A two-helix minibinder against a sigma-70 region 4 domain-containing protein

The starting design is a 71-residue minibinder whose two helices, joined by a short loop, lie along the helical surface of an RNA polymerase sigma-70 region 4 domain-containing protein.

Target: MTAKELLQQYQDAEKEIRAKLDKLERYREMATRTTTSFSKAKVFTSTENKMETIVAGIVDLQSDIEKRVCELRDVQHNVECIIRQVTKSKPRTVLLRRYINGQTWEEIAVAMGITYQWVCELHGQALQEITKNILAS

Starting design: SEEEAERFMRKLEEYIAILEKLEKALEKIRDIMRSSGFSKESQKAVENSLKANRKLKQKFKDLLEEARESQ

Predicted starting complex, target first:
Amino acid sequence: MTAKELLQQYQDAEKEIRAKLDKLERYREMATRTTTSFSKAKVFTSTENKMETIVAGIVDLQSDIEKRVCELRDVQHNVECIIRQVTKSKPRTVLLRRYINGQTWEEIAVAMGITYQWVCELHGQALQEITKNILAS
Amino acid sequence: SEEEAERFMRKLEEYIAILEKLEKALEKIRDIMRSSGFSKESQKAVENSLKANRKLKQKFKDLLEEARESQ
């Protein structure tokens, strides 16, 4: 597993949780619309079947979200510990902004008051240090 | 670290807010289904989802409190 792959684990985990939460909100909207349509049309059988499907999906997402949120803090801690191994402040800050805060390279450049090219250089320096630390362990 | 805990707590607060929206929607749906004569099976499905949602919300509130206490 490369240094970049190790660092990416937090953003990947959080993006998966976000995707599931977005789906949960979509099921909430579907359930609300299904109930509203019933109030107008009074079609019991069709509405009950649709609600059972939606609710089953909600319960599945609730269980999966619970598991992933319980794991998220450990993933965050592991990635932040790896980042703390980087000795120089500016390369370390690039990693925090990129892999913890989810900033784009352009956002990092603006926030730090440096060029895009220099962000890439600092990133490369930080990755080299982390790779060295991995191989030494 | 304090920054690590604060980031996690902010995420939990966002997740709790989403679960609160779902809780309110499920309560309204439950009440409509009761008053409209839906089957017991359908009412139970919604009630179980509401119970699971409240349990999950409480789980996240407990995690939030644990993170606060570690500071």
């Amino acid at each position: 597993m490369t240094a970049k792959e190790l660092l990416q684990q937090y953003q990947d985990a959080e993006k998966e949780i976000r995707a599931k939460l977005d789906k949960l909100e979509r099921y909430r909207e579907m359930a609300t619309r299904t109930t509203t349509s019933f109030s107008k049309a009074k079609v019991f059988t069709s509405t009950e079947n649709k609600m059972e499907t939606i609710v089953a999906g909600i319960v599945d997402l609730q269980s999966d979200i619970e598991k992933r949120v319980c794991e998220l803090r450990d993933v965050q801690h592991n990635v932040e510990c790896i980042i703390r191994q980087v000795t120089k402040s500016k390369p370390r800050t690039v990693l925090l902004r990129r892999y913890i805060n989810g900033q784009t390279w352009e956002e990092i450049a603006v926030a730090m008051g440096i060029t895009y090219q220099w962000v890439c250089e600092l990133h490369g320096q930080a990755l080299q240090e982390i790779t060295k630390n991995i191989l030494a362990s | 670290s304090e920054e690590e805990a604060e980031r996690f707590m902010r995420k939990l607060e966002e997740y709790i807010a989403i679960l609160e929206k779902l809780e309110k929607a499920l309560e309204k749906i439950r009440d409509i289904m009761r008053s409209s004569g839906f089957s017991k099976e359908s009412q139970k499905a919604v009630e179980n989802s509401l119970k699971a949602n409240r349990k999950l919300k409480q789980k996240f509130k407990d995690l939030l409190e644990e993170a606060r206490e570690s500071q």

On the binder's first helix, E4, R7, K11 and E14 form salt bridges with target R84, E80, E14 and R18, respectively. Binder Y15, I18, L22 and I29 cover a largely nonpolar strip running from target I17 to T35. The loop meets target E48, and the second helix rests against target Q62, I65, E66 and V69.

All structures and changes in binding described here come from prediction, not experiment. Each candidate carries replacements in the binder and is compared with the incumbent, the best design up to that point.

F38Y leaves predicted binding about the same. In the binder's loop, phenylalanine contacts target F38, F44, T47 and E48, whereas tyrosine contacts V43 and E48. The loop appears to accommodate either ring, and the starting design remains the incumbent.

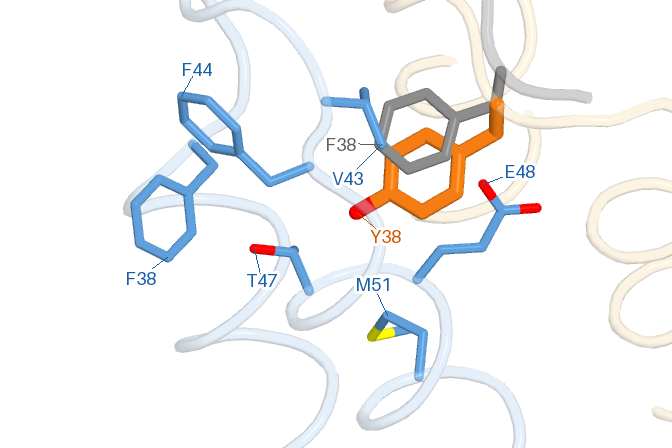
F38Y near target F38, V43, F44 and E48, with the old side chain gray, the new one orange and target residues blue. The close-ups each come from a single predicted structure, whose polar contacts are dashed; the text goes by what most predictions agree on, which may be fewer bonds.

R7L/K21R is neither favored nor disfavored by the calculation. On the first helix, L7 gives up the arginine's salt bridge to target E80 and packs against Q103. R21 forms a bridge to target E25, which the lysine only grazed, but also approaches the positive R28. Gains and losses may cancel, and neither replacement is kept.

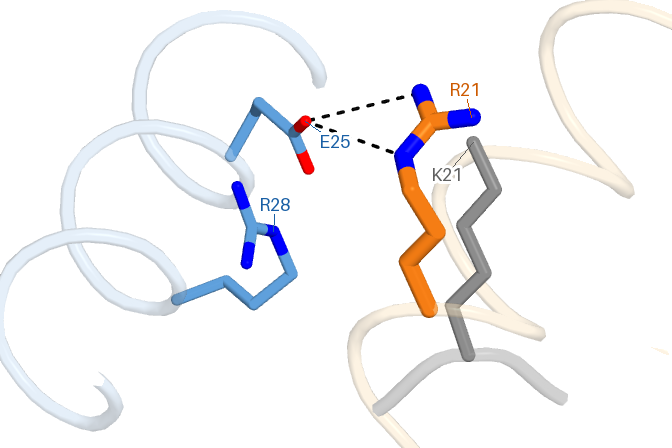
K21R with target E25 and R28.

S42Y makes a far poorer predicted binder. The small serine sits against target E48 at the start of the second helix. With tyrosine there, the model finds no reliable placement for the binder, possibly because the ring lacks room.

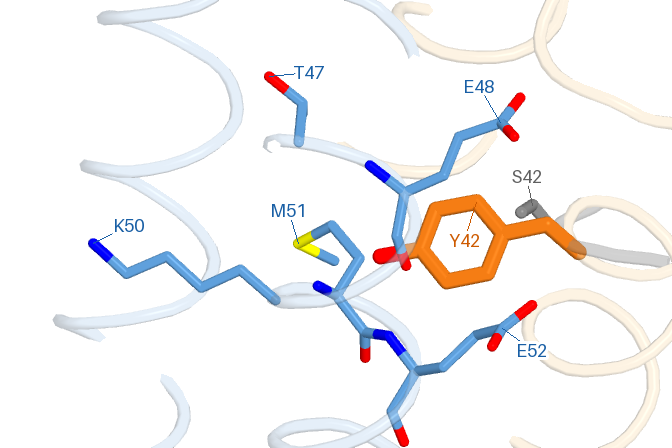
S42Y laid onto the earlier pose, near target T47, E48 and M51.

With L63V, the modelled interface is essentially as good as before. This second-helix leucine only brushes target V69 and C70, and valine only brushes R73. So peripheral a side chain probably contributes little in either form, and leucine stays.

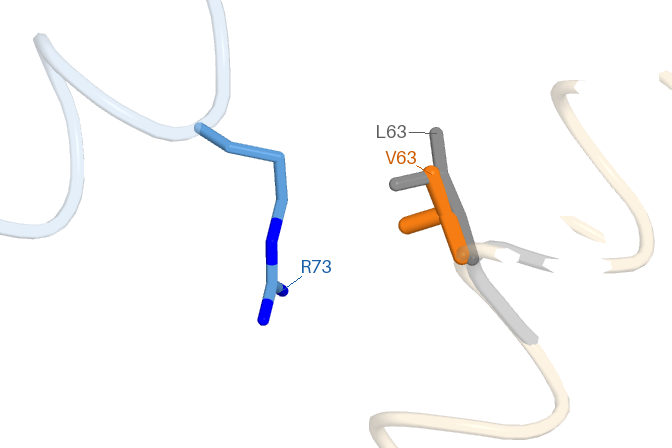
L63V near target R73, with the old binder laid onto the new pose.

A52G/A67I is more likely to bind, by the model, and becomes the incumbent. Position 52, midway along the second helix, hardly reaches target Q62 as alanine or glycine. Near the helix end, I67 packs against target R73, which alanine scarcely met. Covering the arginine's aliphatic stem is a plausible gain, although neither replacement is tested alone.

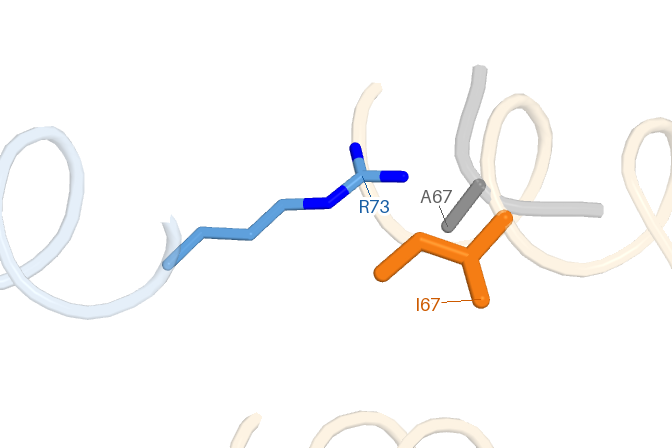
A67I with target R73.

The calculation disfavors R7E/N53W. Binder R7 contacts target I100, but glutamate finds no stable partner and brings negative charge to a position that began beside target E80. Tryptophan loses the hydrogen bond from N53 to target Q62 and lies against L24, Y27, R28 and I58 in a different pose. Either replacement could be responsible.

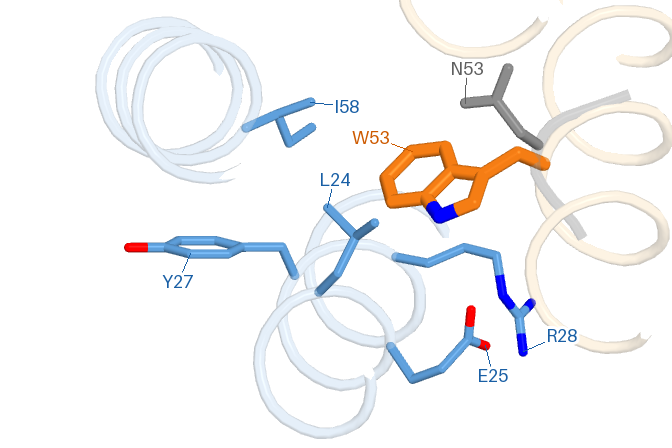
N53W with target L24, Y27, R28 and I58, with the old binder laid onto the new pose.

A25G gives a better predicted binder and joins A52G/A67I in the incumbent. Removing this first-helix methyl group leaves little contact with target R28. Elsewhere, binder Y15 gains a hydrogen bond to target E14, F8 reaches Q76 and L22 reaches E25, while packing on I58 and M51 is lost. Glycine usually costs helix stability, but here it may let the helix settle more comfortably against the target.

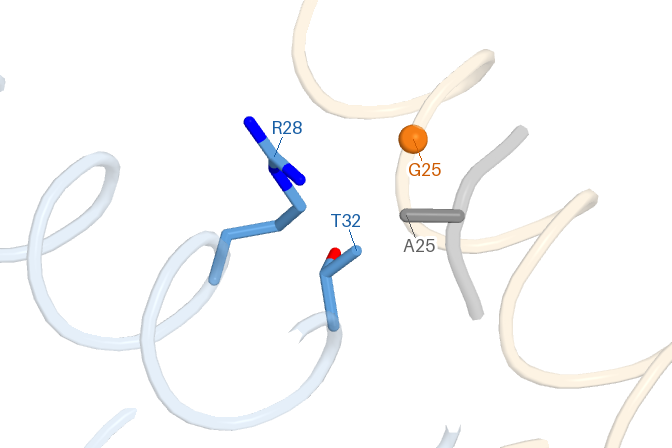
A25G with target R28 and T32.

The modelled interface deteriorates with I18V/L56Y. The incumbent holds I18 against target L21 and L56 against Q62, I65 and E66. The candidate binds in another arrangement, with valine just skimming target V55 and V59 and tyrosine on R28, A31 and I58. Shortening one core side chain while enlarging another may spoil the fit.

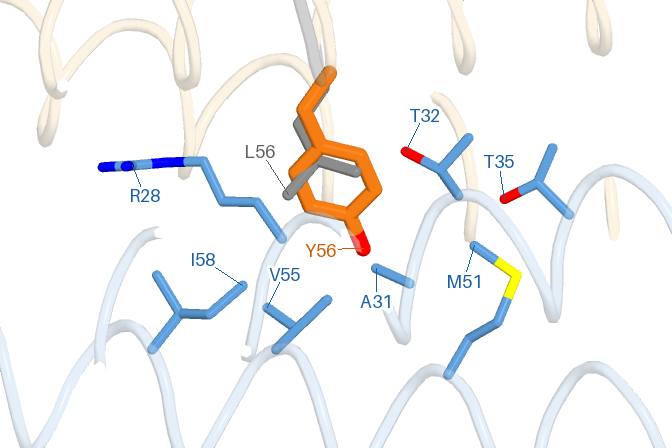
L56Y with target R28, A31 and I58, with the old binder laid onto the new pose.

I18Q is much less likely to bind, by the model. The contact with target L21 disappears, the binder is repositioned, and glutamine makes only marginal contact with target V55 and V59. A polar amide is probably a poor substitute for isoleucine on this nonpolar strip.

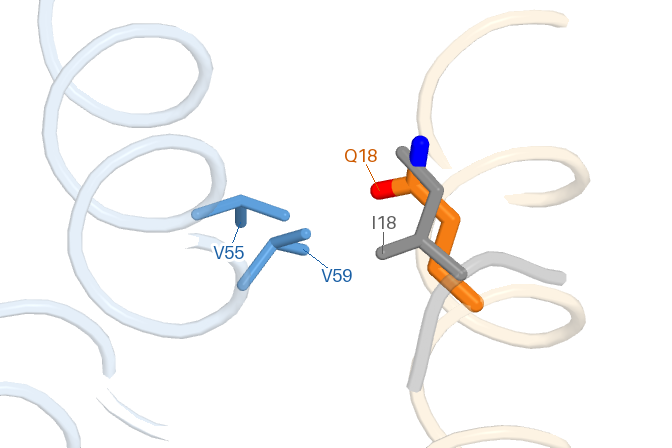
I18Q near target V55 and V59, with the old binder laid onto the new pose.

S49R/N53A is a poorer predicted binder. On the second helix, S49 hydrogen-bonds to target Q62 through a backbone interaction. Arginine also bonds to Q62 and extends over V55, I58 and V59, while position 53 stays marginal as either residue. Binder L22 loses target E25 and L56 loses I65, so the added bulk may disturb packing elsewhere.

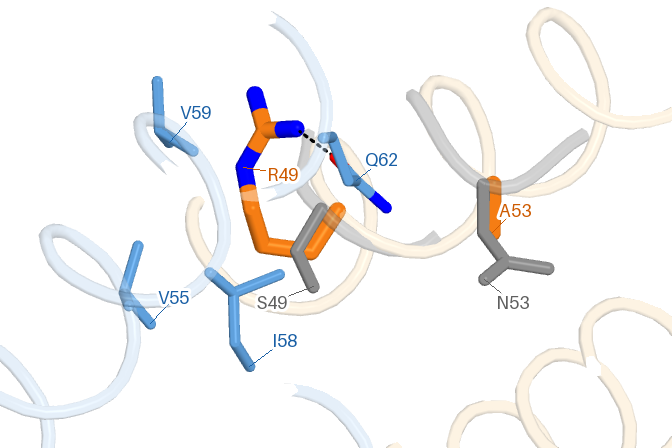
S49R/N53A with target V55, I58, V59 and Q62.

F8Q is disfavored by the calculation. The phenylalanine, early in the first helix, packs against target L72, R73 and Q76. Glutamine ends up beside target F38 in a different pose, which suggests that the ring helps hold this end of the binder in place.

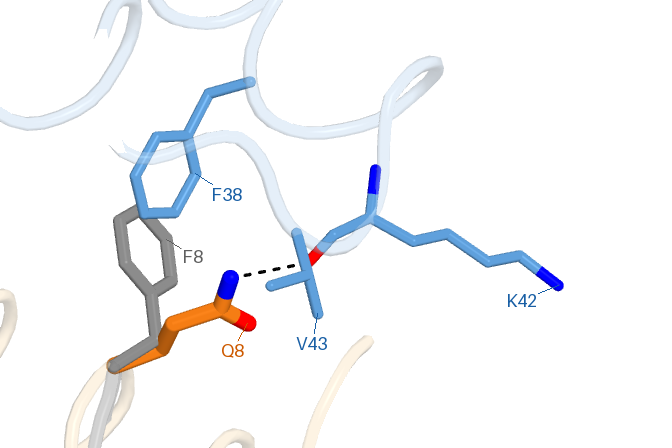
F8Q near target F38, K42 and V43, with the old binder laid onto the new pose.

With S49E/L63Y, the modelled interface deteriorates sharply. Binder S49 bonds to target Q62 and L63 lies just within reach of R73, but the candidate abandons that pose. E49 now lies on target L21 and L24, pairing with R28 yet close to the negative E25, and Y63 contacts target F38 and S39. These new contacts evidently fail to compensate, and the two effects cannot be separated.

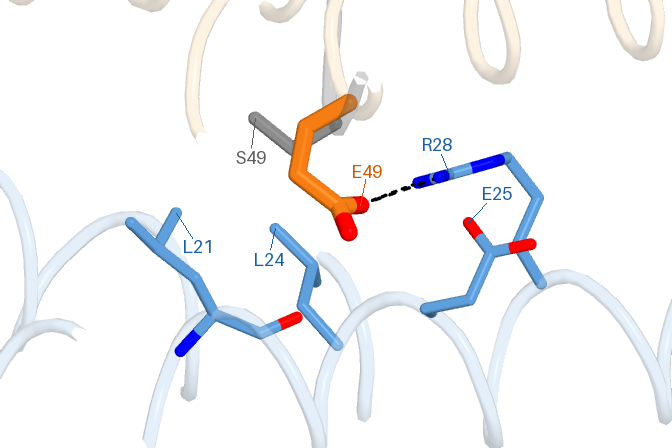
S49E with target L21, L24, E25 and R28, with the old binder laid onto the new pose.

E4K/F60Y is less likely to bind, by the model. Binder E4 hydrogen-bonds to target Q76 and H77 and pairs with R84, while F60 packs on E66 and V69. The binder relocates, leaving K4 on target F44 and Y60 on T35 and M51. Reversing the charge facing R84 is a likely cause, though the added hydroxyl may also matter.

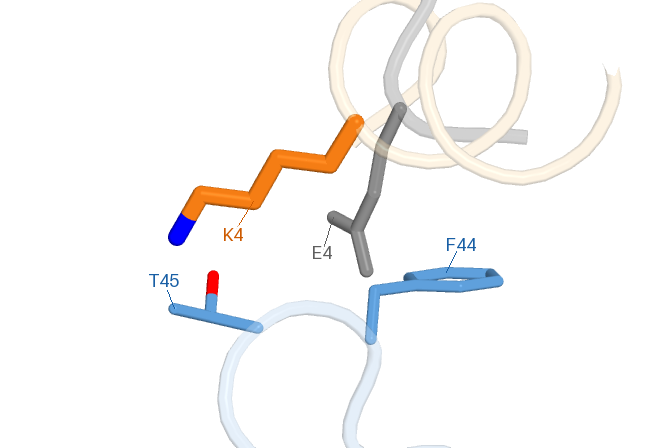
E4K near target F44 and T45, with the old binder laid onto the new pose.

The calculation strongly disfavors E4H. Histidine keeps only a packing contact with target E80, losing the glutamate's bonds to Q76, H77 and R84. The bridge from binder R7 to target E80 also breaks. This single replacement suggests that the carboxylate secures the surrounding polar network, despite its proximity to the negative E80.

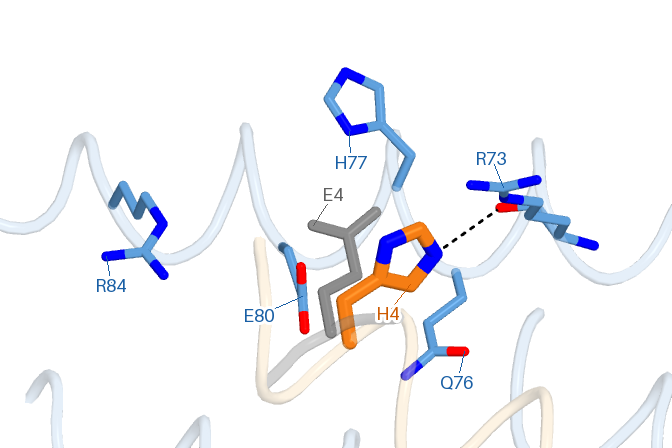
E4H with target Q76, H77, E80 and R84.

I29V is about as likely to bind as the incumbent, by the model. Late in the first helix, valine retains contact with target A31 and T32 but no longer reaches R28. The smaller branched side chain seems sufficient, but offers no advantage and is not adopted.

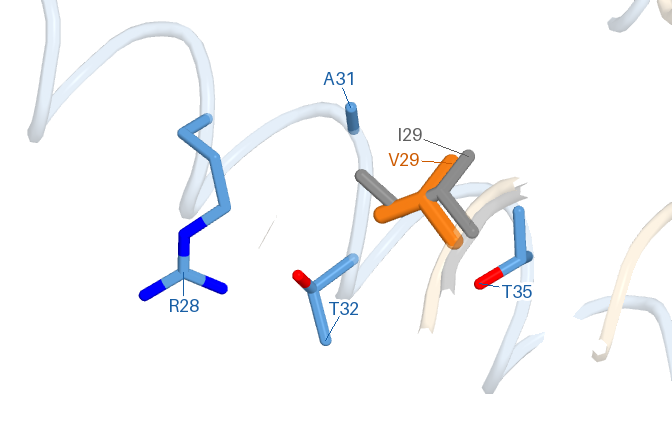
I29V with target R28, A31, T32 and T35.

K11Y yields a much poorer predicted binder. The lysine packs against target E14 and forms a salt bridge with it, despite the nearby positive R18. Tyrosine cannot supply that charge and appears beside target E48 in another pose, implying that the pairing helps position the first helix.

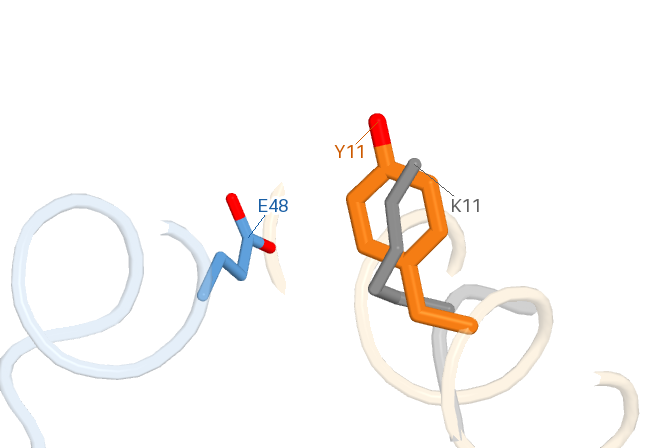
K11Y near target E48, with the old binder laid onto the new pose.

The modelled interface deteriorates with E14Y. Binder E14 pairs with target R18, whereas tyrosine has no consistent partner and the pose changes. Binder K11 and E14 thus appear to act as a charged pair matched to target E14 and R18.

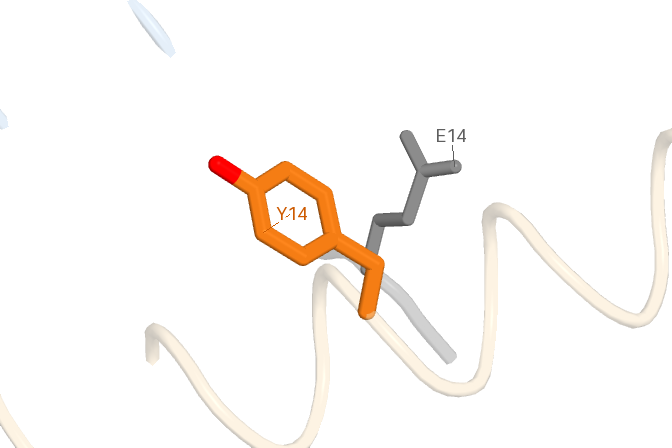
E14Y with the old binder laid onto the new pose and no target residue close enough to draw.

F8Q/G52N is also disfavored by the calculation. The pose shifts, and Q8 again trades target L72, R73 and Q76 for F38. N52 hydrogen-bonds to target E25, where glycine had only skirted Q62, and binder E4 loses its bonds to Q76 and H77. Since F8Q is unfavorable alone, the asparagine evidently does not rescue it.

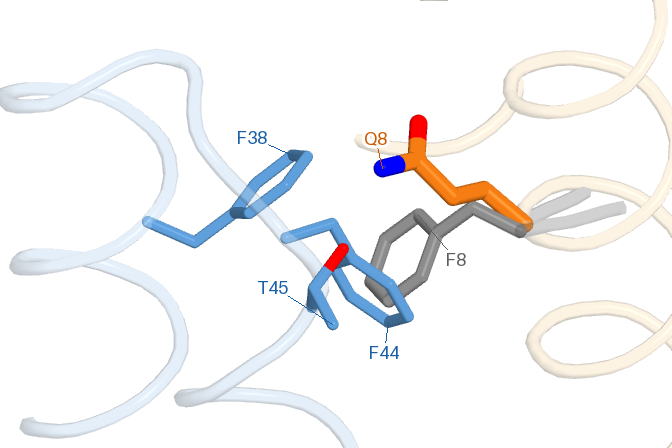
F8Q near target F38, F44 and T45, with the old binder laid onto the new pose.

The best design overall carries A25G/A52G/A67I. It is a far better predicted binder than the starting design, and its interface is modelled with confidence.

Final design: SEEEAERFMRKLEEYIAILEKLEKGLEKIRDIMRSSGFSKESQKAVENSLKGNRKLKQKFKDLLEEIRESQ

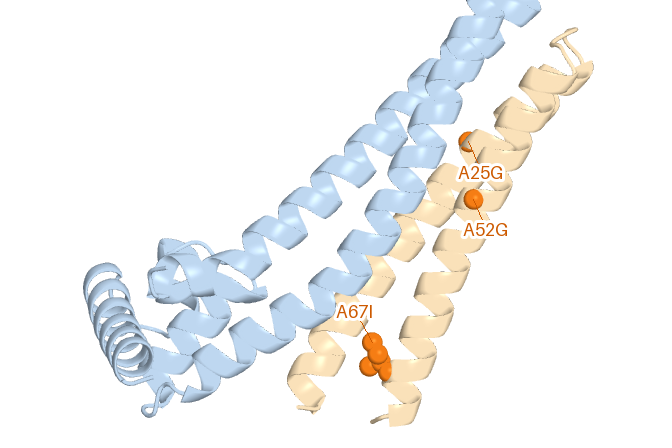
The final complex, with the target pale blue, the binder pale orange and side chains that differ from the start as orange spheres.

Against this target, the predictions favor a first helix held by complementary charges: glutamate at binder position 4 facing target Q76, H77 and R84, lysine at 11 facing target E14, and glutamate at 14 facing target R18. They also favor phenylalanine at 8 against target L72 and R73, and isoleucine at 18 against L21. Binder Y15, L22, L56 and F60 supply further packing, although none is tested alone.

Small side chains are preferred at binder position 25, where glycine faces target R28, and at 42, where serine meets E48. Isoleucine at 67 against target R73 is favored together with glycine at 52, and positions 29, 38 and 63 tolerate the conservative replacements tried. The calculations argue against removing the charges at 4, 11 or 14, making 8 or 18 polar, or placing a large ring at 42. With less certainty, because those replacements come in pairs, they also discourage long charged residues at 49 and large rings at 53 or 56.